The target was the lichenan-specific phosphotransferase enzyme IIB component from Bacillota: MGKRRIMLACVAGMSTSLLVSKMQKAAQEKNMDIEIFAVPAPEAMEEIKKELVDAVLLGPQVRFMEPDFKQQLEPQGIVVGVIPMLDYGMMNGSKVLEFAVNLLEK

The starting binder was a nanobody (VHH) of 118 residues: EVQLQESGGGLVQAGGSLRLSCAASGSLANVLLAGWYRQAPGKQREVVAVIDSEGRTEYVDSVKGRFTISRDNAKNTVYLQMNSLKPEDTAVYYCNVFYLGGRAYEEWGKGTLVTVSS

Predicted structure:
């Protein structure tokens, strides 16, 4: 029952950086013991080999990677989901965090 | 790198229509996600509409049924058709894309002003 680790696998840029910051703020406000960070989607698998995560959230811009990520990661107990396009566009950290928590509860 | 230029803004009476265009300097075939955002005076920039590489679209509730985002890869252009315009739609409208080339990255346009008079 250690600290939960949520990786966003997205295209690098200001939008992804801002979303992560807002998710971190939402988690802090809810007193959640969760580590949230982003990596460029092509680097995600190598980063997971270095240190496991509990969830991978794919950006909507890289939705096409979802089948491969699920095939490789779900057998390891890592949940995979795609961030809803509008929640990503709104930079709604609280809703994206809720999305991730809901994935982890399944 | 792709550069984006918006056009089609202007002054229009409430109830009117405008079509915004976002011309890309490079191929839209590599665009994974495109969107229109707007920023009203004194407000934060907000998303209006998004379209992905498969043509899926989503809109904020305030514009659903009135605005349509589309893309035309042959013309390297993303559009926002805005109908039934309201004074509340007055803002600078920005185009945003995420694309995959040699390096994947996010790009923003410079904005086009839309003013809706009552």
């Amino acid at each position: 029952m250690g600290k939960r680790r949520i990786m966003l696998a997205c295209v690098a840029g200001m939008s992804t950086s801002l979303l992560v910051s807002k998710m971190q703020k939402a988690a802090q406000e809810k007193n959640m013991d969760i580590e949230i960070f982003a990596v460029p989607a092509p680097e995600a698998m190598e980063e997971i080999k270095k240190e496991l995560v509990d969830a991978v959230l794919l950006g909507p811009q890289v939705r096409f990677m979802e089948p491969d990520f699920k095939q490789q990661l779900e057998p390891q107990g890592i949940v995979v989901g795609v961030i809803p396009m509008l929640d990503y566009g709104m930079m709604n950290g609280s809703k994206v965090l809720e999305f991730a928590v809901n994935l982890l509860e399944k | 790198e792709v550069q984006l230029q918006e056009s089609g803004g202007g002054l229009v009476q409430a109830g009117g229509s405008l079509r915004l265009s976002c011309a890309a300097s490079g191929s839209l075939a590599n665009v994974l996600l495109a969107g229109w955002y707007r920023q009203a005076p004194g407000k934060q920039r907000e998303v209006v509409a998004v379209i992905d590489s498969e043509g899926r679209t989503e809109y904020v509730d305030s514009v659903k049924g009135r605005f349509t985002i589309s893309r035309d890869n042959a013309k390297n252009t993303v559009y926002l058709q805005m109908n039934s315009l309201k004074p509340e739609d007055t803002a600078v409208y920005y185009c945003n894309v995420f694309y995959l080339g040699g390096r994947a990255y996010e790009e923003w346009g410079k904005g086009t002003l839309v003013t809706v008079s009552s």

The site had a largely hydrophobic stretch from target Met85 to Met91, a segment from Pro60 to Phe64 that included polar Gln61 and charged Arg63, and a loop running from Val11 into a helix at Met14 and Ser15. Residues are numbered sequentially along each chain, not by an antibody scheme.

At the start, the binder's CDR1 leucines, Leu32 and Leu33, lay against target Gln61, while CDR2 and the framework covered the hydrophobic stretch. In CDR3, Phe98 touched target Val11, Gln61 and Tyr88, and Glu106 formed hydrogen bonds with target Met14 and Ser15. All structures and outcomes here came from computed predictions of the interface, and none was tested by experiment.

## Round 1: Leu32Lys and Tyr105Phe

Together, Leu32Lys and Tyr105Phe left predicted binding about the same, so the starting design was retained. Lys32 lay against target Met85, whereas the leucine had met Gln61. Binder position 105 gave up only a glancing contact with target Val11 and Ala12, so there was probably little to lose there.

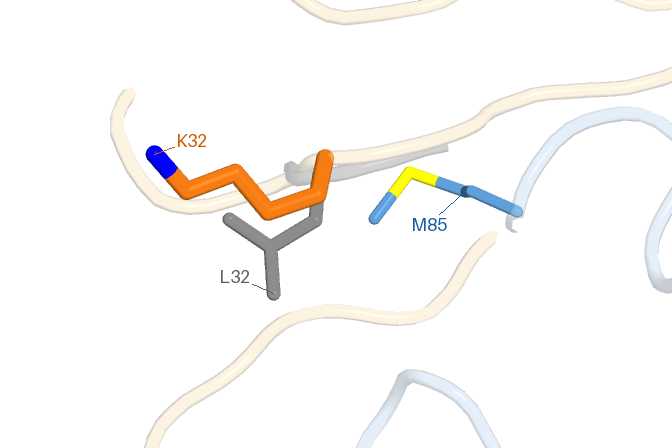
Leu32Lys beside target Met85, with the old binder laid onto the new pose; close-ups show the old side chain in gray, the new one in orange and target residues in blue. These views use one predicted model apiece and draw its polar contacts as dashes; the description keeps to bonds found in a majority of the models.

## Round 2: Leu100Gln

Leu100Gln was predicted to boost binding and was carried forward. Neither side chain at this CDR3 position made a lasting contact with the target, so the contacts did not explain the gain.

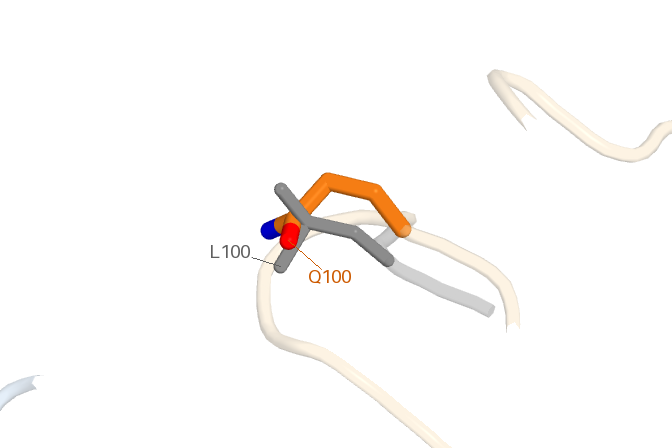
Leu100Gln, with no target residue near enough to draw.

## Round 3: Phe98His

With Phe98His, the modelled interaction became much weaker than in the best design so far. Phenylalanine had spanned target Val11, Gln61 and Tyr88, but histidine kept only Tyr88. The smaller, more polar ring apparently filled this space poorly, and a new contact between binder Arg56 and target Arg63 did not compensate.

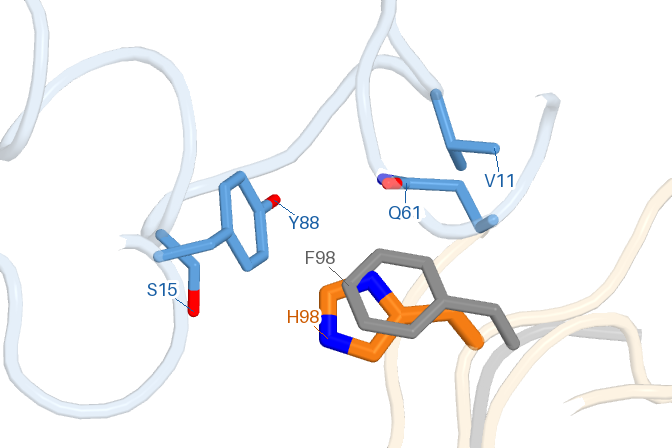
Phe98His among target Val11, Ser15, Gln61 and Tyr88.

## Round 4: Thr57Ser, Phe98Gly and Ala104Ser

Combining Thr57Ser, Phe98Gly and Ala104Ser gave a far poorer predicted binder, which could not be placed reliably on the target. Removal of the Phe98 ring was a plausible cause. However, binder Ala104 had also rested on target Val11, and binder Thr57 had grazed target Met85, so the effects could not be separated.

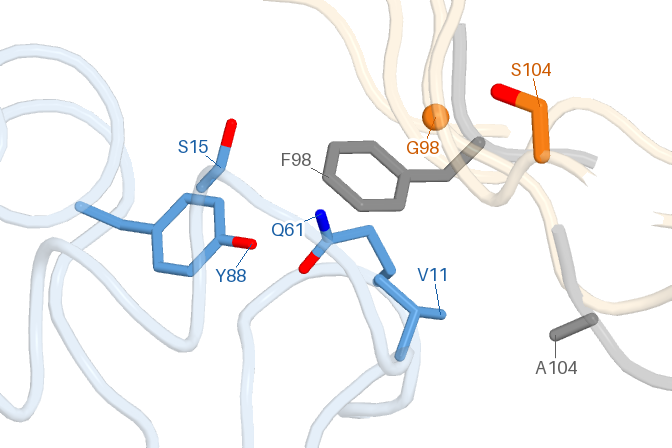
Phe98Gly and Ala104Ser with target Val11, Ser15, Gln61 and Tyr88.

## Round 5: Tyr99Arg

Tyr99Arg made the design far less likely to bind, by the model. The tyrosine had no stable target contact and the arginine only brushed target Val11, which left the loss unexplained. One possibility was that the tyrosine supported the shape of CDR3.

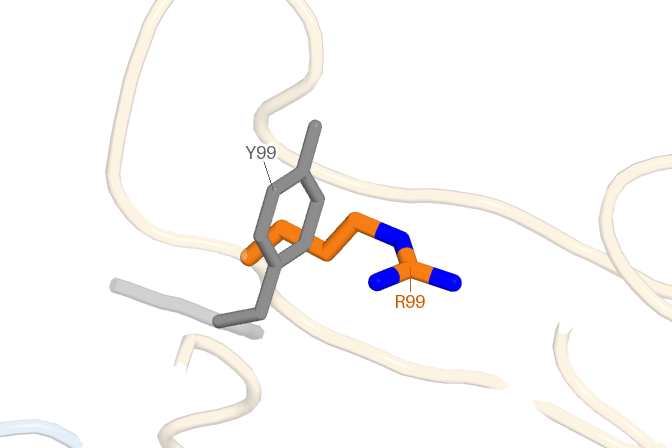
Tyr99Arg, with no target residue within drawing distance.

## Round 6: Leu32Ile and Tyr99Arg

Pairing Leu32Ile with Tyr99Arg was computed to be highly unfavorable. Binder Leu32 had rested on target Gln61, but the variant gave no dependable pose for comparison. Because Tyr99Arg had caused a large loss alone, this round said little about the isoleucine.

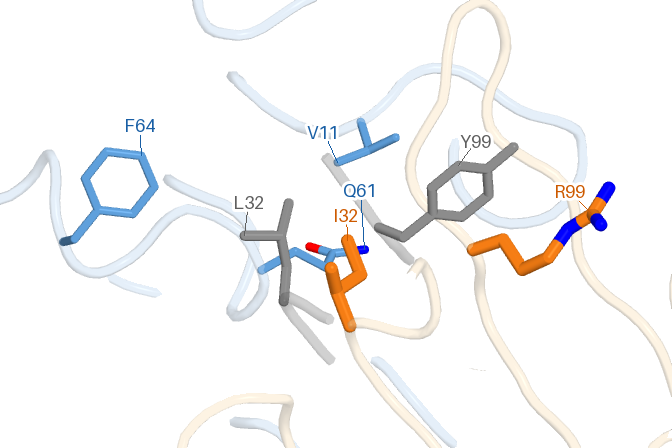
Leu32Ile and Tyr99Arg with target Val11, Gln61 and Phe64.

## Round 7: Ala29Glu and Tyr59Val

Ala29Glu and Tyr59Val were jointly predicted to diminish binding. Binder position 29 had no steady partner before or after, while position 59 exchanged a faint touch on target Leu86 for one on Met90. The binder shifted, taking its Leu33 off target Pro60 and Gln61, although its Tyr37 gained a hydrogen bond to the backbone of target Gly89. Neither substitution was tested alone.

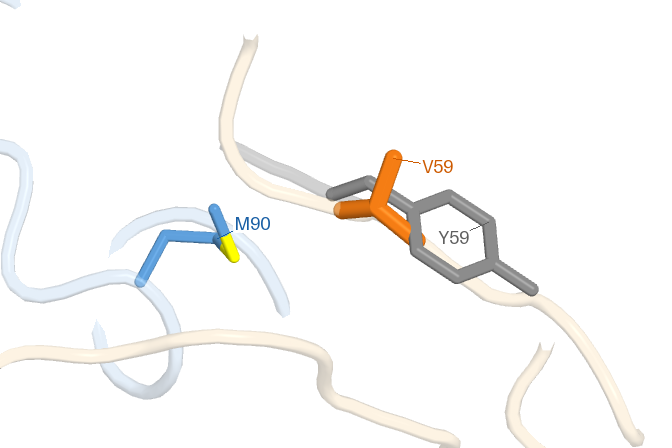
Tyr59Val near target Met90, with the old binder laid onto the new pose.

## Round 8: Leu32Phe, Leu33Trp and Tyr59Glu

The variant carrying Leu32Phe, Leu33Trp and Tyr59Glu was a much poorer predicted binder, and its placement was uncertain. Both leucines had touched target Gln61, with the second also reaching target Pro60 and Met85. Two bulky rings may have crowded this surface, though a new charge near hydrophobic target Leu86 could also have contributed.

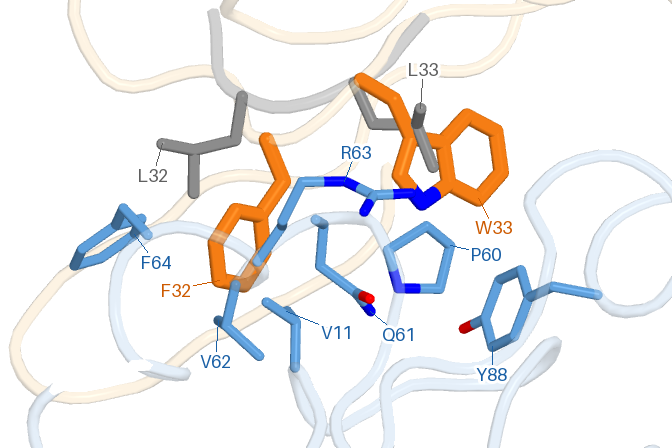
Leu33Trp and Leu32Phe laid onto the earlier design's pose, with target Val11, Pro60 to Phe64, and Tyr88.

## Round 9: Phe98His and Tyr99Arg

Phe98His together with Tyr99Arg greatly weakened the modelled interaction, as each had done separately. His98 hydrogen-bonded to target Gln61 and lay against Tyr88, but lacked the phenylalanine's contact with target Val11, which binder Arg99 only skimmed. Binder Ala104 also came off Val11, and binder Leu33 left target Pro60. The added hydrogen bond was evidently not enough to rescue this pair.

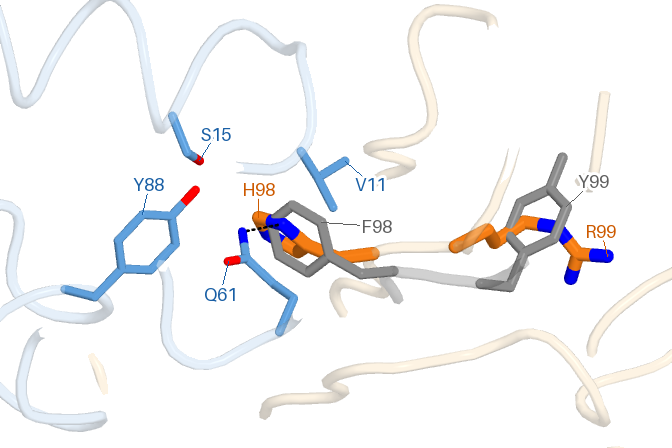
Phe98His and Tyr99Arg with target Val11, Ser15, Gln61 and Tyr88.

## Round 10: Glu58Gly

By the model, Glu58Gly left the design less likely to bind. The CDR2 glutamate had leaned on target Met85, whereas glycine, with no side chain, scarcely reached target Met90. The binder moved and its Leu33 lost target Pro60 and Gln61, suggesting that the glutamate had helped to hold the pose.

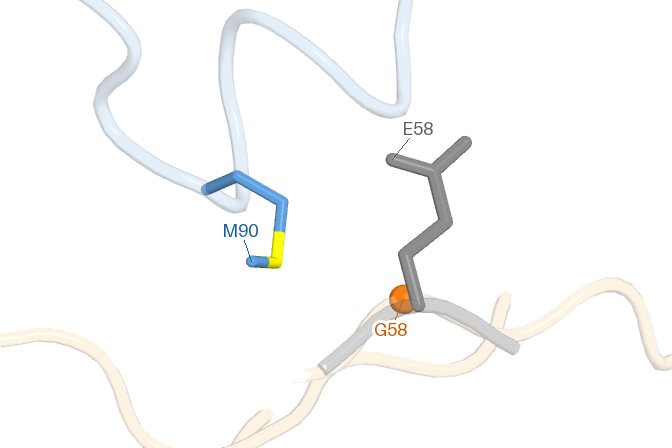
Glu58Gly near target Met90, with the old binder laid onto the new pose.

## Round 11: Glu106Val

Glu106Val was computed to be unfavorable. The glutamate had hydrogen-bonded to the backbone of target Met14 and Ser15 and to the Ser15 side chain; valine kept none of these bonds, and the pose changed. Backbone NH groups at the start of a helix often welcome a carboxylate, which probably explained why a nonpolar replacement fell short.

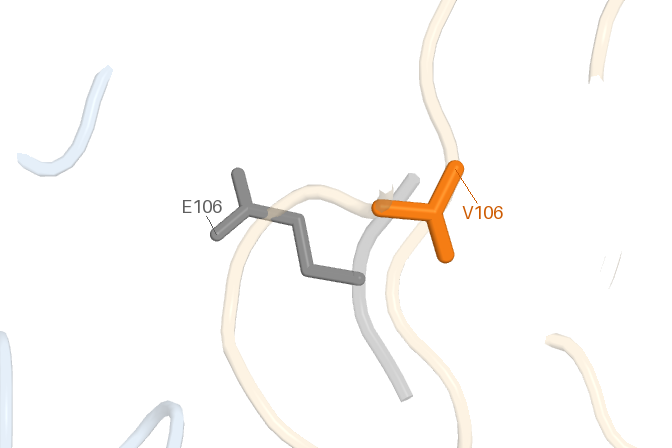
Glu106Val, with the old binder laid onto the new pose and no target residue close enough to show.

## Round 12: Leu32Pro and Leu33Ile

Predicted binding fell sharply with Leu32Pro and Leu33Ile. Both positions left target Gln61 as the binder moved, the proline settling on target Met85 and the isoleucine on Met85 and Leu86. Binder Val47 and Val50 also lost contacts along the hydrophobic stretch. Proline restricts the backbone and may have distorted CDR1, but its effect was not isolated.

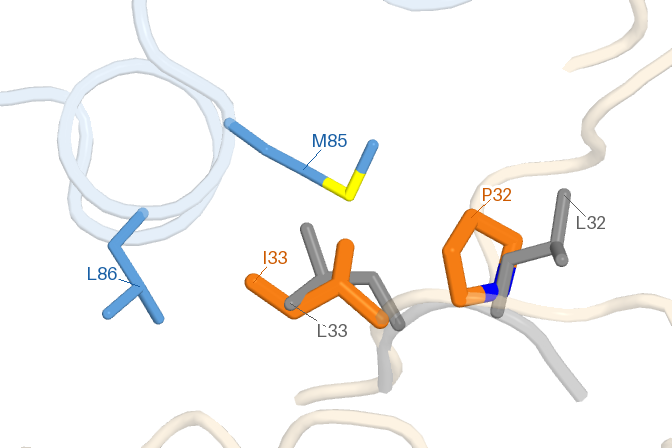
Leu33Ile and Leu32Pro beside target Met85 and Leu86, with the old binder laid onto the new pose.

## Round 13: Leu32Val and Phe98Asp

Leu32Val with Phe98Asp produced a far poorer predicted binder, so the best design so far still carried only Leu100Gln. Val32 kept the contact with target Gln61, while the aspartate hydrogen-bonded to target Ser15 and Tyr88 in a shifted pose. Those bonds may not have repaid the loss of aromatic packing and the cost of drawing a charge out of water.

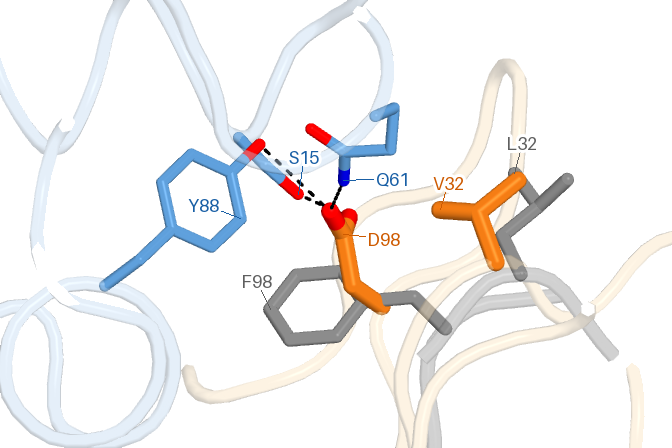
Phe98Asp and Leu32Val with target Ser15, Gln61 and Tyr88, the old binder laid onto the new pose.

## Round 14: Leu32Ile, Phe98His and Gly102Ala

Leu32Ile, Phe98His and Gly102Ala made the modelled interaction much stronger, and all three were kept. Ile32 covered target Pro60, Gln61 and Met85, where leucine had reached only Gln61. Binder His98 hydrogen-bonded to target Gln61 and lay against both it and Tyr88, while binder Ala102 lightly touched target Phe64.

The binder also shifted. Its Leu33 moved from target Pro60 and Gln61 to Gly89, and its Tyr37 bonded to the Gly89 backbone and met target Met91. Similar changes had accompanied losses in rounds 7 and 10, but here Ile32 took over the surface that Leu33 vacated. That may have made the difference, although this round could credit only the combination.

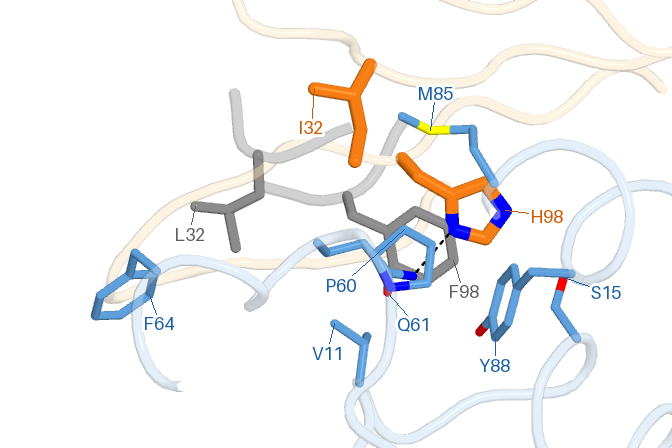
Phe98His and Leu32Ile among target residues including Pro60, Gln61, Met85 and Tyr88.

## Round 15: Tyr105Lys

Tyr105Lys was computed to be roughly neutral against the new best design so far and was not adopted. Both side chains merely grazed target Val11. Along with round 1, this suggested a tolerant position at the edge of the interface.

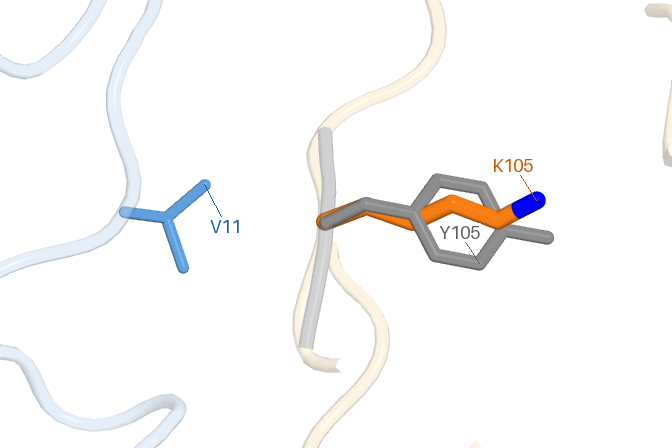
Tyr105Lys near target Val11.

## Round 16: His98Phe

The reversal His98Phe was predicted to diminish binding greatly, so histidine stayed. Phenylalanine touched target Ser15, Gln61 and Tyr88 but could not supply the hydrogen bond to Gln61, and binder Gln100 and Ala104 lost their contacts with that residue too. The preference was the opposite of that in round 3: histidine was favored only once Ile32 and Ala102 were present, probably because the altered pose suited its polar ring.

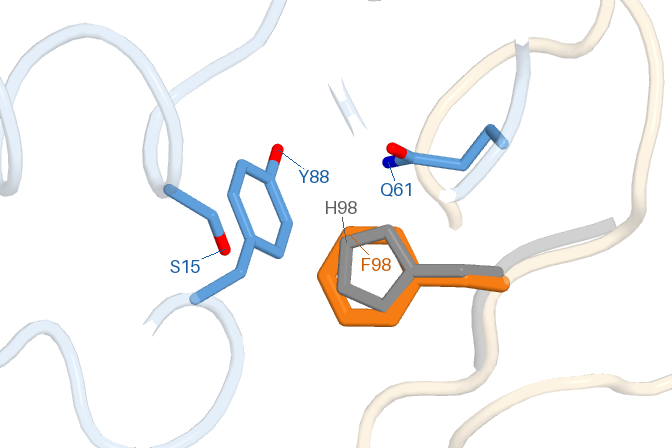
His98Phe with target Ser15, Gln61 and Tyr88.

## Round 17: Ser53Asp and Tyr59Phe

Adding Ser53Asp and Tyr59Phe gave a better predicted binder, and both were retained. Binder Ser53 had lacked a steady partner, whereas Asp53 formed a salt bridge with target Arg63. Binder position 59 stayed in faint contact with target Met90. Elsewhere, binder Glu106 gained packing against target Ser15, and binder Asp52 left target Met85. The charge pair was the likelier source of the gain, but it was not tested alone.

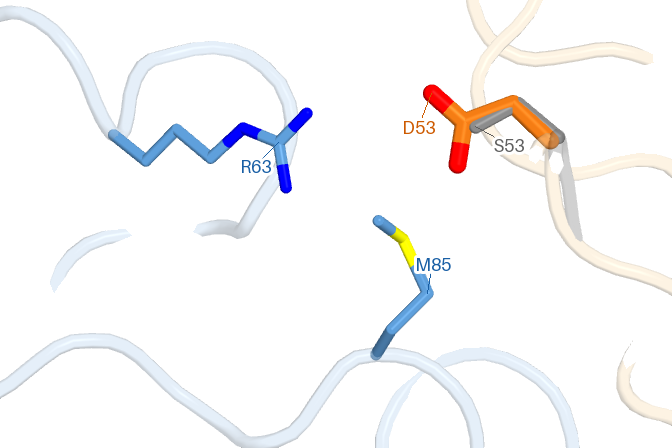
Ser53Asp with target Arg63 and Met85.

## What the predictions favored

The best design overall came from round 17 and carried Leu32Ile, Ser53Asp, Tyr59Phe, Phe98His, Leu100Gln and Gly102Ala. It was a far better predicted binder than the start, with a confidently modelled interface.

Its sequence was: EVQLQESGGGLVQAGGSLRLSCAASGSLANVILAGWYRQAPGKQREVVAVIDDEGRTEFVDSVKGRFTISRDNAKNTVYLQMNSLKPEDTAVYYCNVHYQGARAYEEWGKGTLVTVSS

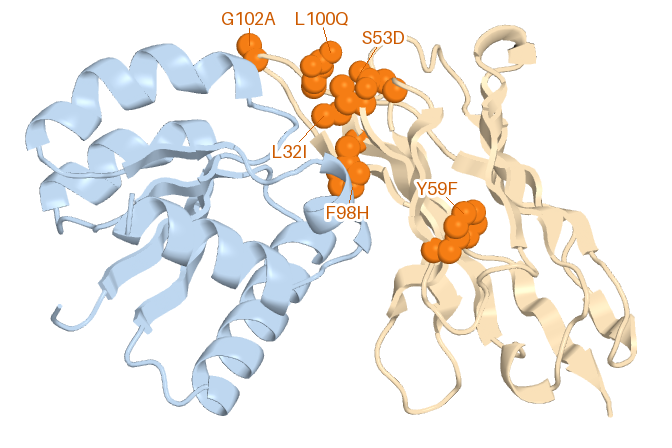
The whole final complex, with the target in pale blue, the binder in pale orange and the side chains that differ from the start as orange spheres.

The predictions favored a binder that surrounded target Gln61 with both packing and hydrogen bonds. Binder Ile32 supplied a branched hydrophobic side chain and His98 a hydrogen-bonding ring, supported by Gln100, Ala104 and a backbone bond from Gly101. The histidine was favorable only in combination with Ile32 and Ala102.

Along the target's hydrophobic stretch, the best design used aliphatic side chains at binder positions 33, 47 and 50, with binder Tyr37 bonded to the backbone of target Gly89 and binder Trp108 against target Met14 and Met91. Acidic side chains suited two places: binder position 106, facing target Met14 and Ser15, and probably binder position 53, facing target Arg63.

The predictions disfavored arginine at binder position 99, glycine at 58 and valine at 106. They also went against combinations that removed the ring at 98 or put proline or bulky aromatics into CDR1, where moderately sized hydrophobic side chains at 32 and 33 fared best.